The starting design was a 92-residue minibinder modelled against a response regulatory domain-containing protein from Actinomycetes.

Target sequence: MIVDDNEGFLAVARDRLTRDGMDVVGTASSQEEALQLAEELHPDVVLVDISLGTESGFEVTRRLVHHFPDLRARVVLISTRDQDDFADLIAASPAAGFLPKNLLSARAVRDLVAPGNGC

Starting design: SSPAEIAAALAKAKLLSKIARIALEALQRGKSAEAVIRVLEKLLKKVENVNHARSIREIKRKLRKGNLDTAHKILKGYYGMLHAEEIFIAEQ

This is the structural model for those sequences.
């Protein structure tokens, strides 16, 4: 599942991940939609944009893991911004890690959420 | 957890969330970096988590450098995590 309020990015990301053999079961553009779809679709991995309009991807990530504990270390934070500014906040979150949007691929996602395969 | 332990945890979560919200609103209203830093120092005295403390110090560093947009995004994220924790405890 992908959580981002940018429809253009959602279309590009869905196409790229699908070509890489990753099934994108749904997309959400808000915190409430993300929680609703996580309950309905039971995603194995959730990609969350740090900036969701007026909302924060850090809040969404924390709420997702609170309501769906199996998503712990299965949320990947994404952004056009540099990871260095958010390193300590990412470490405080239950997310598996961070990916720049321009480096998003099924392999990069799997490497973050599959600890036995990805250092 | 006993009802008393849940009530104490909720009171602390509400206090931390409130202080973080005050800092965030001050920054959004264009208050001085020094004014926002003073609020963040009150928050820093109350947090025990090392990553929370490091995040607060990073926000202060960005404010001192004039990186207001980055400071805003980090503080908004930190407030969002505190708020999510408060809601979760309140639902127990």
């Amino acid at each position: 599942m992908i959580v981002d309020d940018n429809e253009g990015f959602l279309a590009v990301a869905r196409d790229r991940l699908t070509r890489d053999g990753m099934d994108v079961v749904g997309t959400a553009s808000s915190q409430e939609e993300a929680l609703q779809l996580a309950e309905e679709l039971h995603p194995d991995v959730v990609l969350v944009d740090i900036s969701l309009g007026t909302e924060s991807g850090f809040e969404v990530t924390r709420r997702l893991v609170h309501h769906f504990p199996d998503l712990r270390a299965r949320v990947v934070l994404i952004s056009t911004r540099d990871q260095d500014d958010f390193a300590d906040l990412i470490a405080a979150s239950p997310a598996a890690g961070f990916l720049p949007k321009n480096l998003l691929s099924a392999r990069a996602v799997r490497d973050l959420v599959a600890p036995g395969n990805g250092c | 957890s006993s009802p008393a332990e849940i009530a104490a945890a909720l009171a602390k979560a509400k206090l931390l969330s409130k202080i973080a919200r005050i800092a965030l609103e001050a920054l959004q209203r264009g208050k001085s970096a020094e004014a926002v830093i003073r609020v963040l120092e009150k928050l820093l005295k109350k947090v025990e988590n090392v990553n929370h403390a490091r995040s607060i110090r990073e926000i202060k560093r960005k404010l001192r450098k004039g990186n207001l947009d980055t400071a805003h995004k980090i503080l908004k994220g930190y407030y969002g995590m505190l708020h999510a924790e408060e809601i979760f405890i309140a639902e127990q």

The binder met the target with its third and fourth helices. Helix 3 lay along the target's acidic Asp85 and Asp88 and its nonpolar Leu89, Ala91 and Ala92. Helix 4 ran from the target's Arg81 and Phe86, across Phe58, to Glu59, Arg62, Arg63 and His66. All structures and binding changes were computed predictions, not measurements.

## Mutant 1: M81Y

The binder was modified through M81Y, and its predicted affinity fell sharply. Met81, on binder helix 4, had rested among the target's Phe58, Leu89, Ala92 and Ser93. A rigid ring may have fitted there less easily than a flexible chain, but the mutant could not be placed reliably on the target. The starting sequence remained the working design.

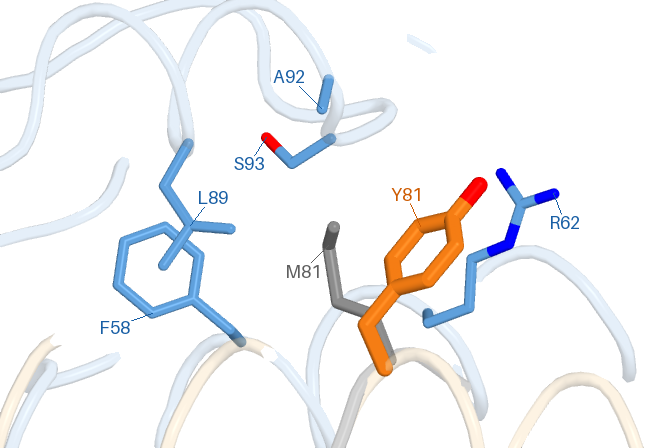
M81Y overlaid on the earlier pose, with the old side chain gray, the new one orange, and target Phe58, Arg62, Leu89, Ala92 and Ser93 blue. Dashes in these pictures mark polar contacts in a single prediction; the description keeps to bonds found in a majority of the models.

## Mutant 2: E58K

The E58K mutant's computed affinity was far higher than that of the working design. On helix 3, Glu58 had held a negative charge near target Asp85. Lys58 lay against that aspartate, formed a salt bridge with target Asp88 and hydrogen-bonded to the backbone of target Asp84. Turning repulsion into attraction probably explained the gain, and E58K was carried forward.

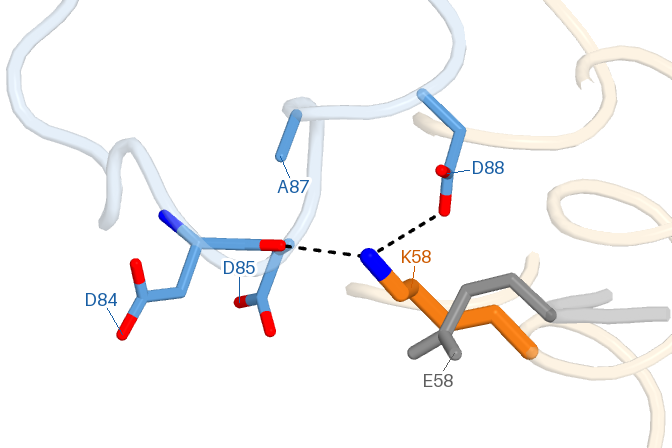
E58K beside target Asp84, Asp85, Ala87 and Asp88.

## Mutant 3: E85N

The E85N mutant was predicted to bind less tightly than the working design. Glu85, on helix 4, had formed a salt bridge with target Arg62, whereas the shorter, neutral asparagine found no lasting partner. Glu85 was retained.

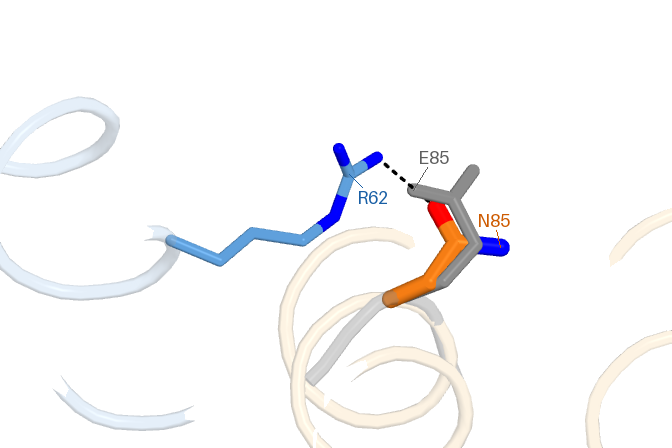
E85N beside target Arg62.

## Mutant 4: K73E

For K73E, modelled binding was stronger than that of the working design. Lys73, on helix 4, had touched target Phe86 and the similarly charged Arg81. Glutamate kept both contacts and added a hydrogen bond to target Ser51, presumably also relieving repulsion. K73E joined E58K in the working design.

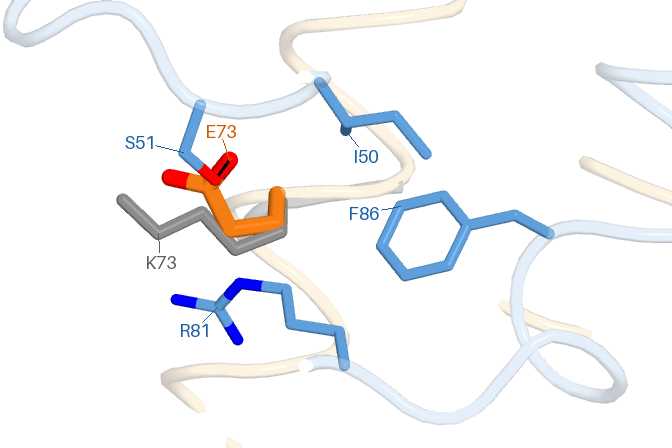
K73E among target Ile50, Ser51, Arg81 and Phe86.

## Mutant 5: M81Y

Applied to the updated working design, M81Y was predicted to be detrimental to binding. The tyrosine touched target Arg62 and Ala92 but lost methionine's contacts with Phe58 and Ser93, again suggesting a poor fit for the ring. It was not kept.

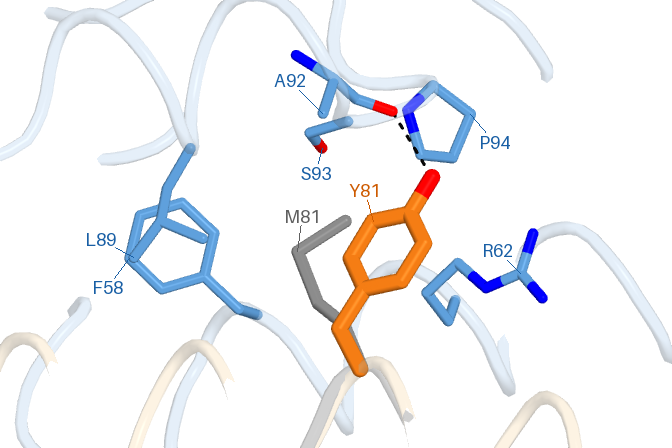
M81Y among target Phe58, Arg62, Leu89, Ala92 and Ser93.

## Mutant 6: F88E

The binder was altered through F88E, and its predicted affinity held steady. Phe88, late in helix 4, had leaned on target Arg62, Arg63 and His66. Glutamate gave up Arg63 and formed a salt bridge with Arg62, while binder Glu85 lost its own bridge to that arginine. One ion pair may simply have replaced another, and the mutation was set aside.

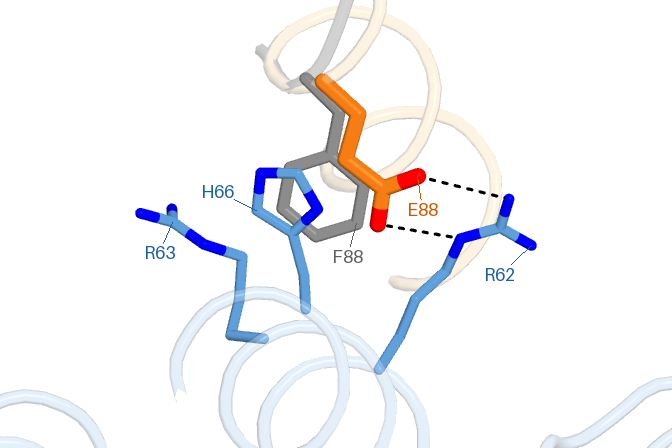
F88E beside target Arg62, Arg63 and His66.

## Mutant 7: S55E+K62Y+F88N

The computed affinity of S55E+K62Y+F88N was lower than that of the working design. On helix 3, Glu55 still touched target Leu89 but brought negative charge near target Asp88, and Tyr62 replaced a salt bridge to target Asp85 with a hydrogen bond. Binder Asn88 hydrogen-bonded to target Arg63. A poorer charge match along helix 3 was a plausible cause, although no mutation was isolated. The set was rejected.

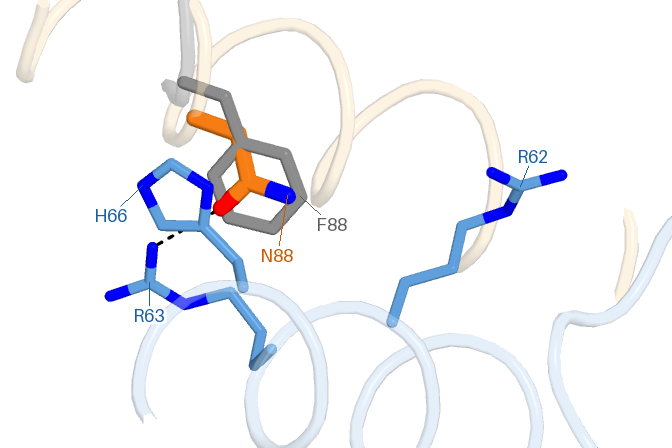
F88N beside target Arg62, Arg63 and His66.

## Mutant 8: R54K

The R54K mutant was expected to bind about as tightly as the working design. Both side chains reached from helix 3 to target Asp88 and carried the same charge, so they appeared interchangeable. Arg54 stayed.

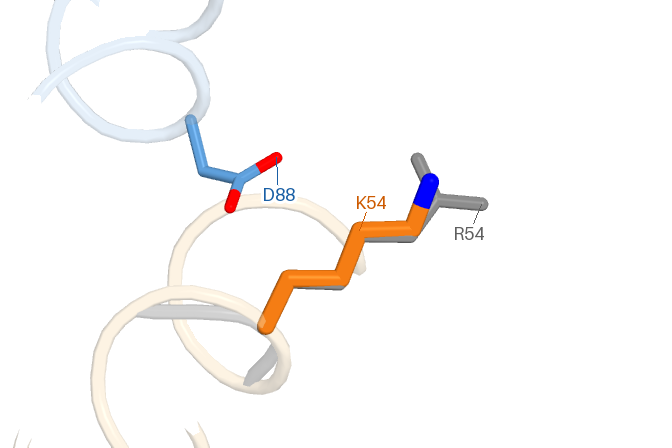
R54K beside target Asp88.

## Mutant 9: K62R

For K62R, modelled binding was on par with that of the working design. Arginine preserved the salt bridge from helix 3 to target Asp85, suggesting that either basic group could serve. The binder kept Lys62.

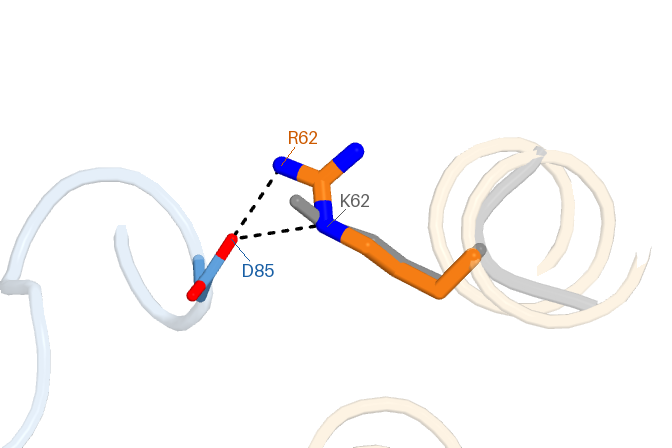
K62R beside target Asp85.

## Mutant 10: E85W

Applied to the working design, E85W was predicted to be neutral for binding. Tryptophan lay against target Arg62 in place of the salt bridge, and the backbone of binder Met81 gained a hydrogen bond to that arginine. These contacts may have compensated in a way that asparagine could not. The mutation was not adopted.

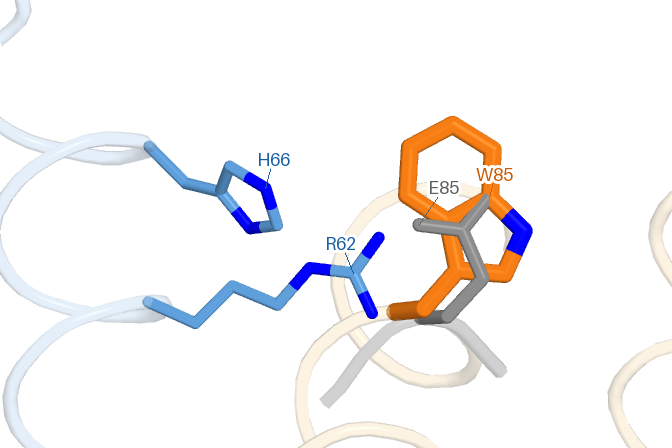
E85W beside target Arg62 and His66.

## Mutant 11: R54A+E73F+F88L

The binder was modified through R54A+E73F+F88L, and its predicted affinity fell. Ala54 still touched target Asp88 but offered no opposing charge. Phe73 lost the hydrogen bond to target Ser51 and the contact with Phe86, while binder Leu88 kept phenylalanine's partners. Removing charges suited to the target may have mattered, but the effects could not be separated. None was kept.

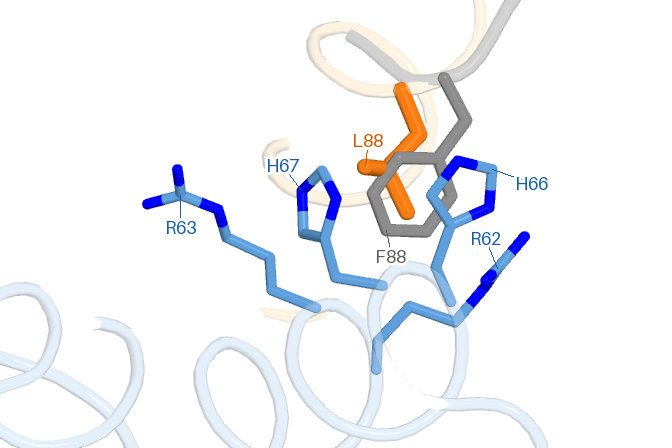
F88L beside target Arg62, Arg63, His66 and His67.

## Mutant 12: F88D

The F88D mutant's computed affinity was about the same as the working design's. Aspartate formed a salt bridge with target Arg63 and stayed against His66 but no longer reached Arg62. Charge pairing seemingly offset the loss of the ring, and the working design was unchanged.

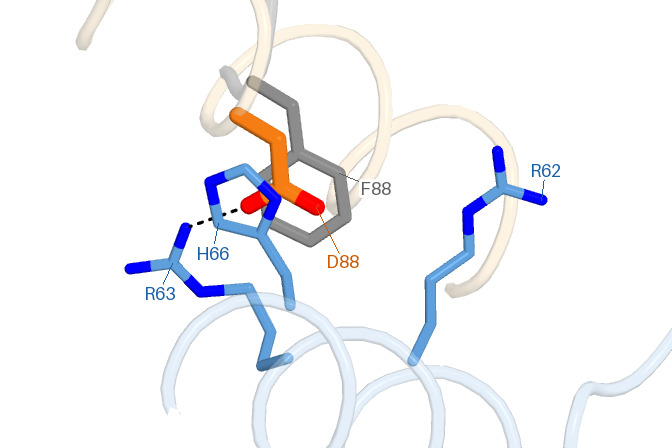
F88D beside target Arg62, Arg63 and His66.

## Mutant 13: S55A+M81E+F88N

The S55A+M81E+F88N mutant was predicted to bind more tightly than the working design. Ala55, like serine, rested on target Leu89, a natural neighbour for a methyl group. Glu81 left target Ala92 and Ser93 but kept Phe58 and formed a salt bridge with Arg62. Asn88 hydrogen-bonded to target Arg63, which binder Ala84 and Ile87 now also touched. This comparison alone could not apportion the gain, and all three mutations entered the working design.

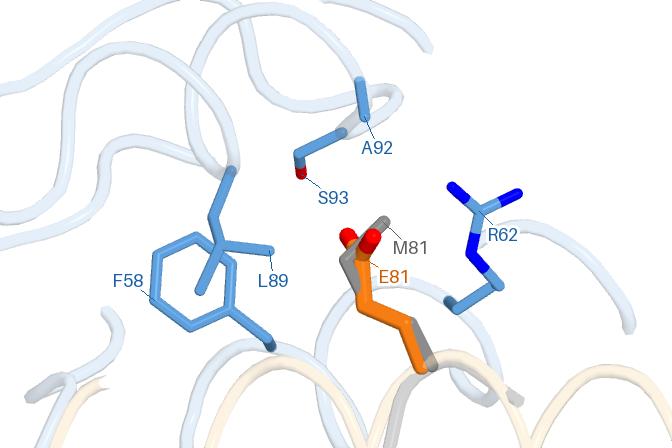
M81E among target Phe58, Arg62, Leu89, Ala92 and Ser93.

## Mutant 14: G77L

For G77L, modelled binding was far weaker than that of the working design. Gly77, on helix 4, had only grazed target Ser56, Phe58 and Leu89. Leucine pressed against target Ile50, Ser56, Phe58 and Phe86, but binder Lys76 lost its hydrogen bond to the backbone of target Gly53, and binder His83 parted from target Glu59. The added bulk probably kept the helix from seating closely, so glycine was retained.

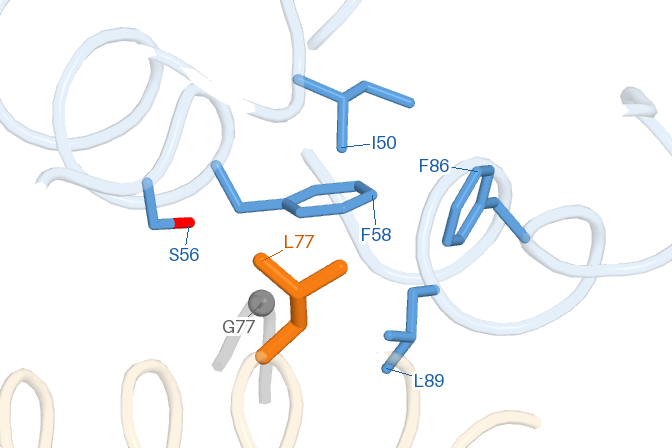
G77L among target Ile50, Ser56, Phe58, Phe86 and Leu89.

## Mutant 15: E81M

Applied to the working design, the reversion E81M was predicted to be neutral for binding. Methionine exchanged the salt bridge for broader contact with target Phe58, Arg62, Leu89, Ala92 and Ser93. This implied that the gain in mutant 13 owed more to S55A, F88N or both than to M81E. Glu81 stayed.

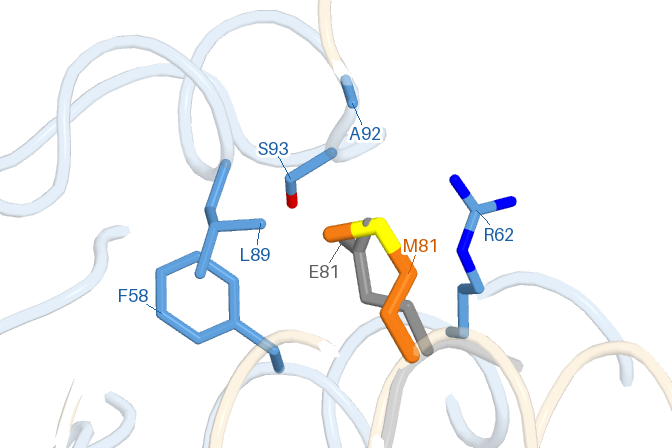
E81M among target Phe58, Arg62, Leu89, Ala92 and Ser93.

## Mutant 16: H83Y

The binder was altered through H83Y, and its predicted affinity dropped steeply. His83, on helix 4, had lain against target Glu59 and hydrogen-bonded to it, whereas tyrosine made no persistent contact. Helix 3 also lost contacts with target Leu89, Ala91 and Ala92, suggesting that the histidine helped position the whole binder. The mutation was discarded.

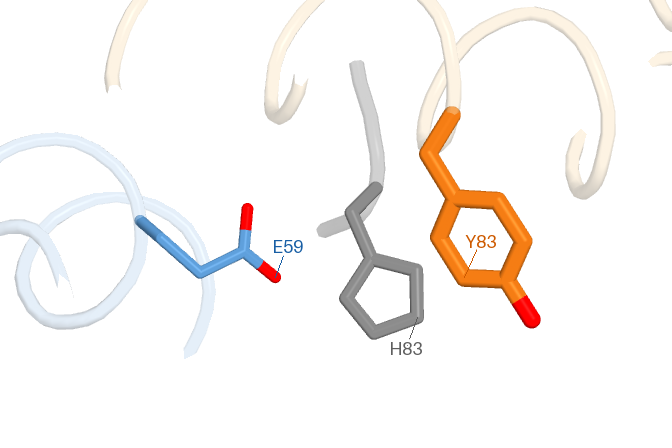
H83Y beside target Glu59.

## Mutant 17: E73D+A84K+I87E

The computed affinity of E73D+A84K+I87E, all on helix 4, was far lower than that of the working design. Asp73 kept the hydrogen bond to target Ser51 and formed a salt bridge with Arg81. Where Ala84 had nestled among target Glu59, Arg62 and Arg63, lysine set a positive charge beside Arg62. Glu87 largely lost isoleucine's contact with target Arg63. Repulsion and crowding at binder Lys84 offered a likely explanation, though it was not tested alone. The set was dropped.

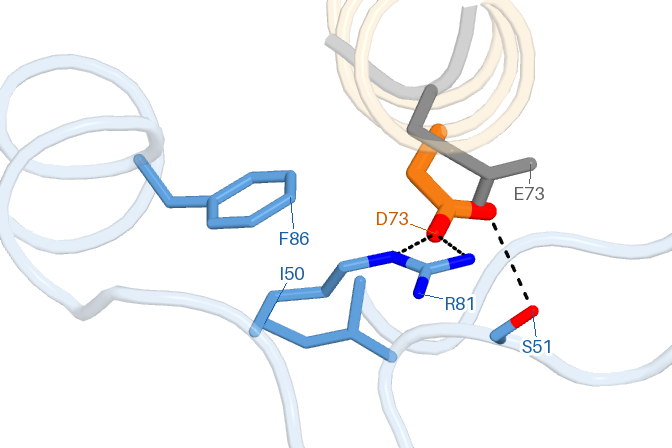
E73D among target Ile50, Ser51, Arg81 and Phe86.

## Mutant 18: R54K

For R54K in this later background, modelled binding was on par with that of the working design. Lysine again reproduced arginine's contact with target Asp88, and Arg54 was kept.

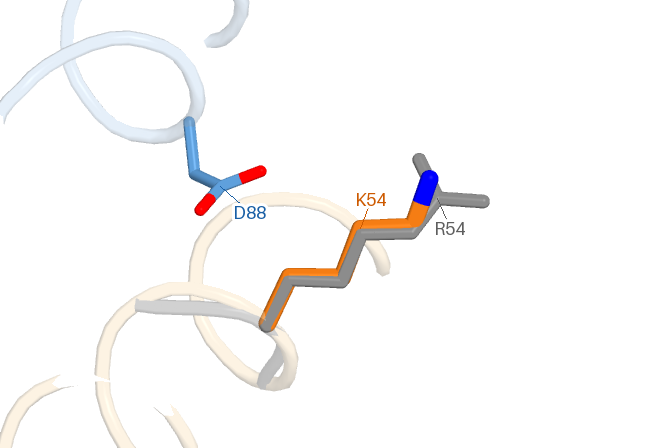
R54K beside target Asp88.

## Final design and target preferences

The best design was mutant 13, which carried S55A+E58K+K73E+M81E+F88N relative to the start. Its interface was modelled with confidence, and its predicted binding was far stronger than that of the starting design.

Final design: SSPAEIAAALAKAKLLSKIARIALEALQRGKSAEAVIRVLEKLLKKVENVNHARAIRKIKRKLRKGNLDTAHEILKGYYGELHAEEINIAEQ

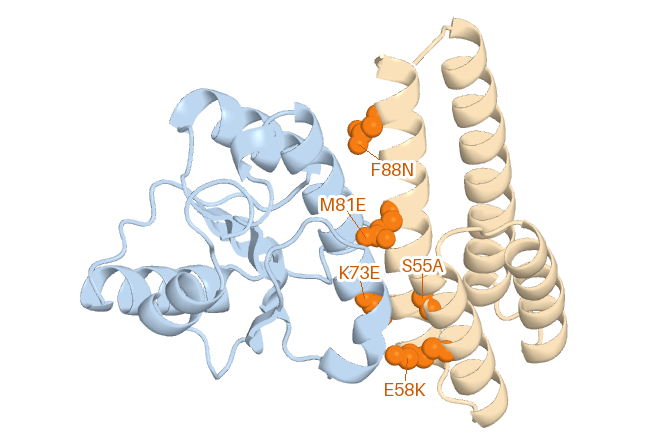
The final complex, with the target pale blue, the binder pale orange and side chains that differ from the start as orange spheres.

On binder helix 3, the predictions favored positive charge facing target Asp85 and Asp88, most clearly lysine at position 58. Lysine and arginine served equally at binder positions 54 and 62, and the best design placed a small alanine at 55 against target Leu89.

On helix 4, they favored glutamate at 73 beside target Ser51 and Arg81, glycine at 77 where the helix passed close to the target, and histidine at 83 to engage target Glu59. Binder position 81 accepted flexible methionine or glutamate, and 85 accepted glutamate or tryptophan, both able to reach target Arg62. Binder position 88 tolerated aromatic and acidic side chains and held asparagine in the best design.

The predictions disfavored like charges across the interface, leucine's bulk at binder position 77, tyrosine at 81 or 83, and asparagine at 85. Glutamate at 55 and lysine at 84 were also suspect, though both were tested only in combination.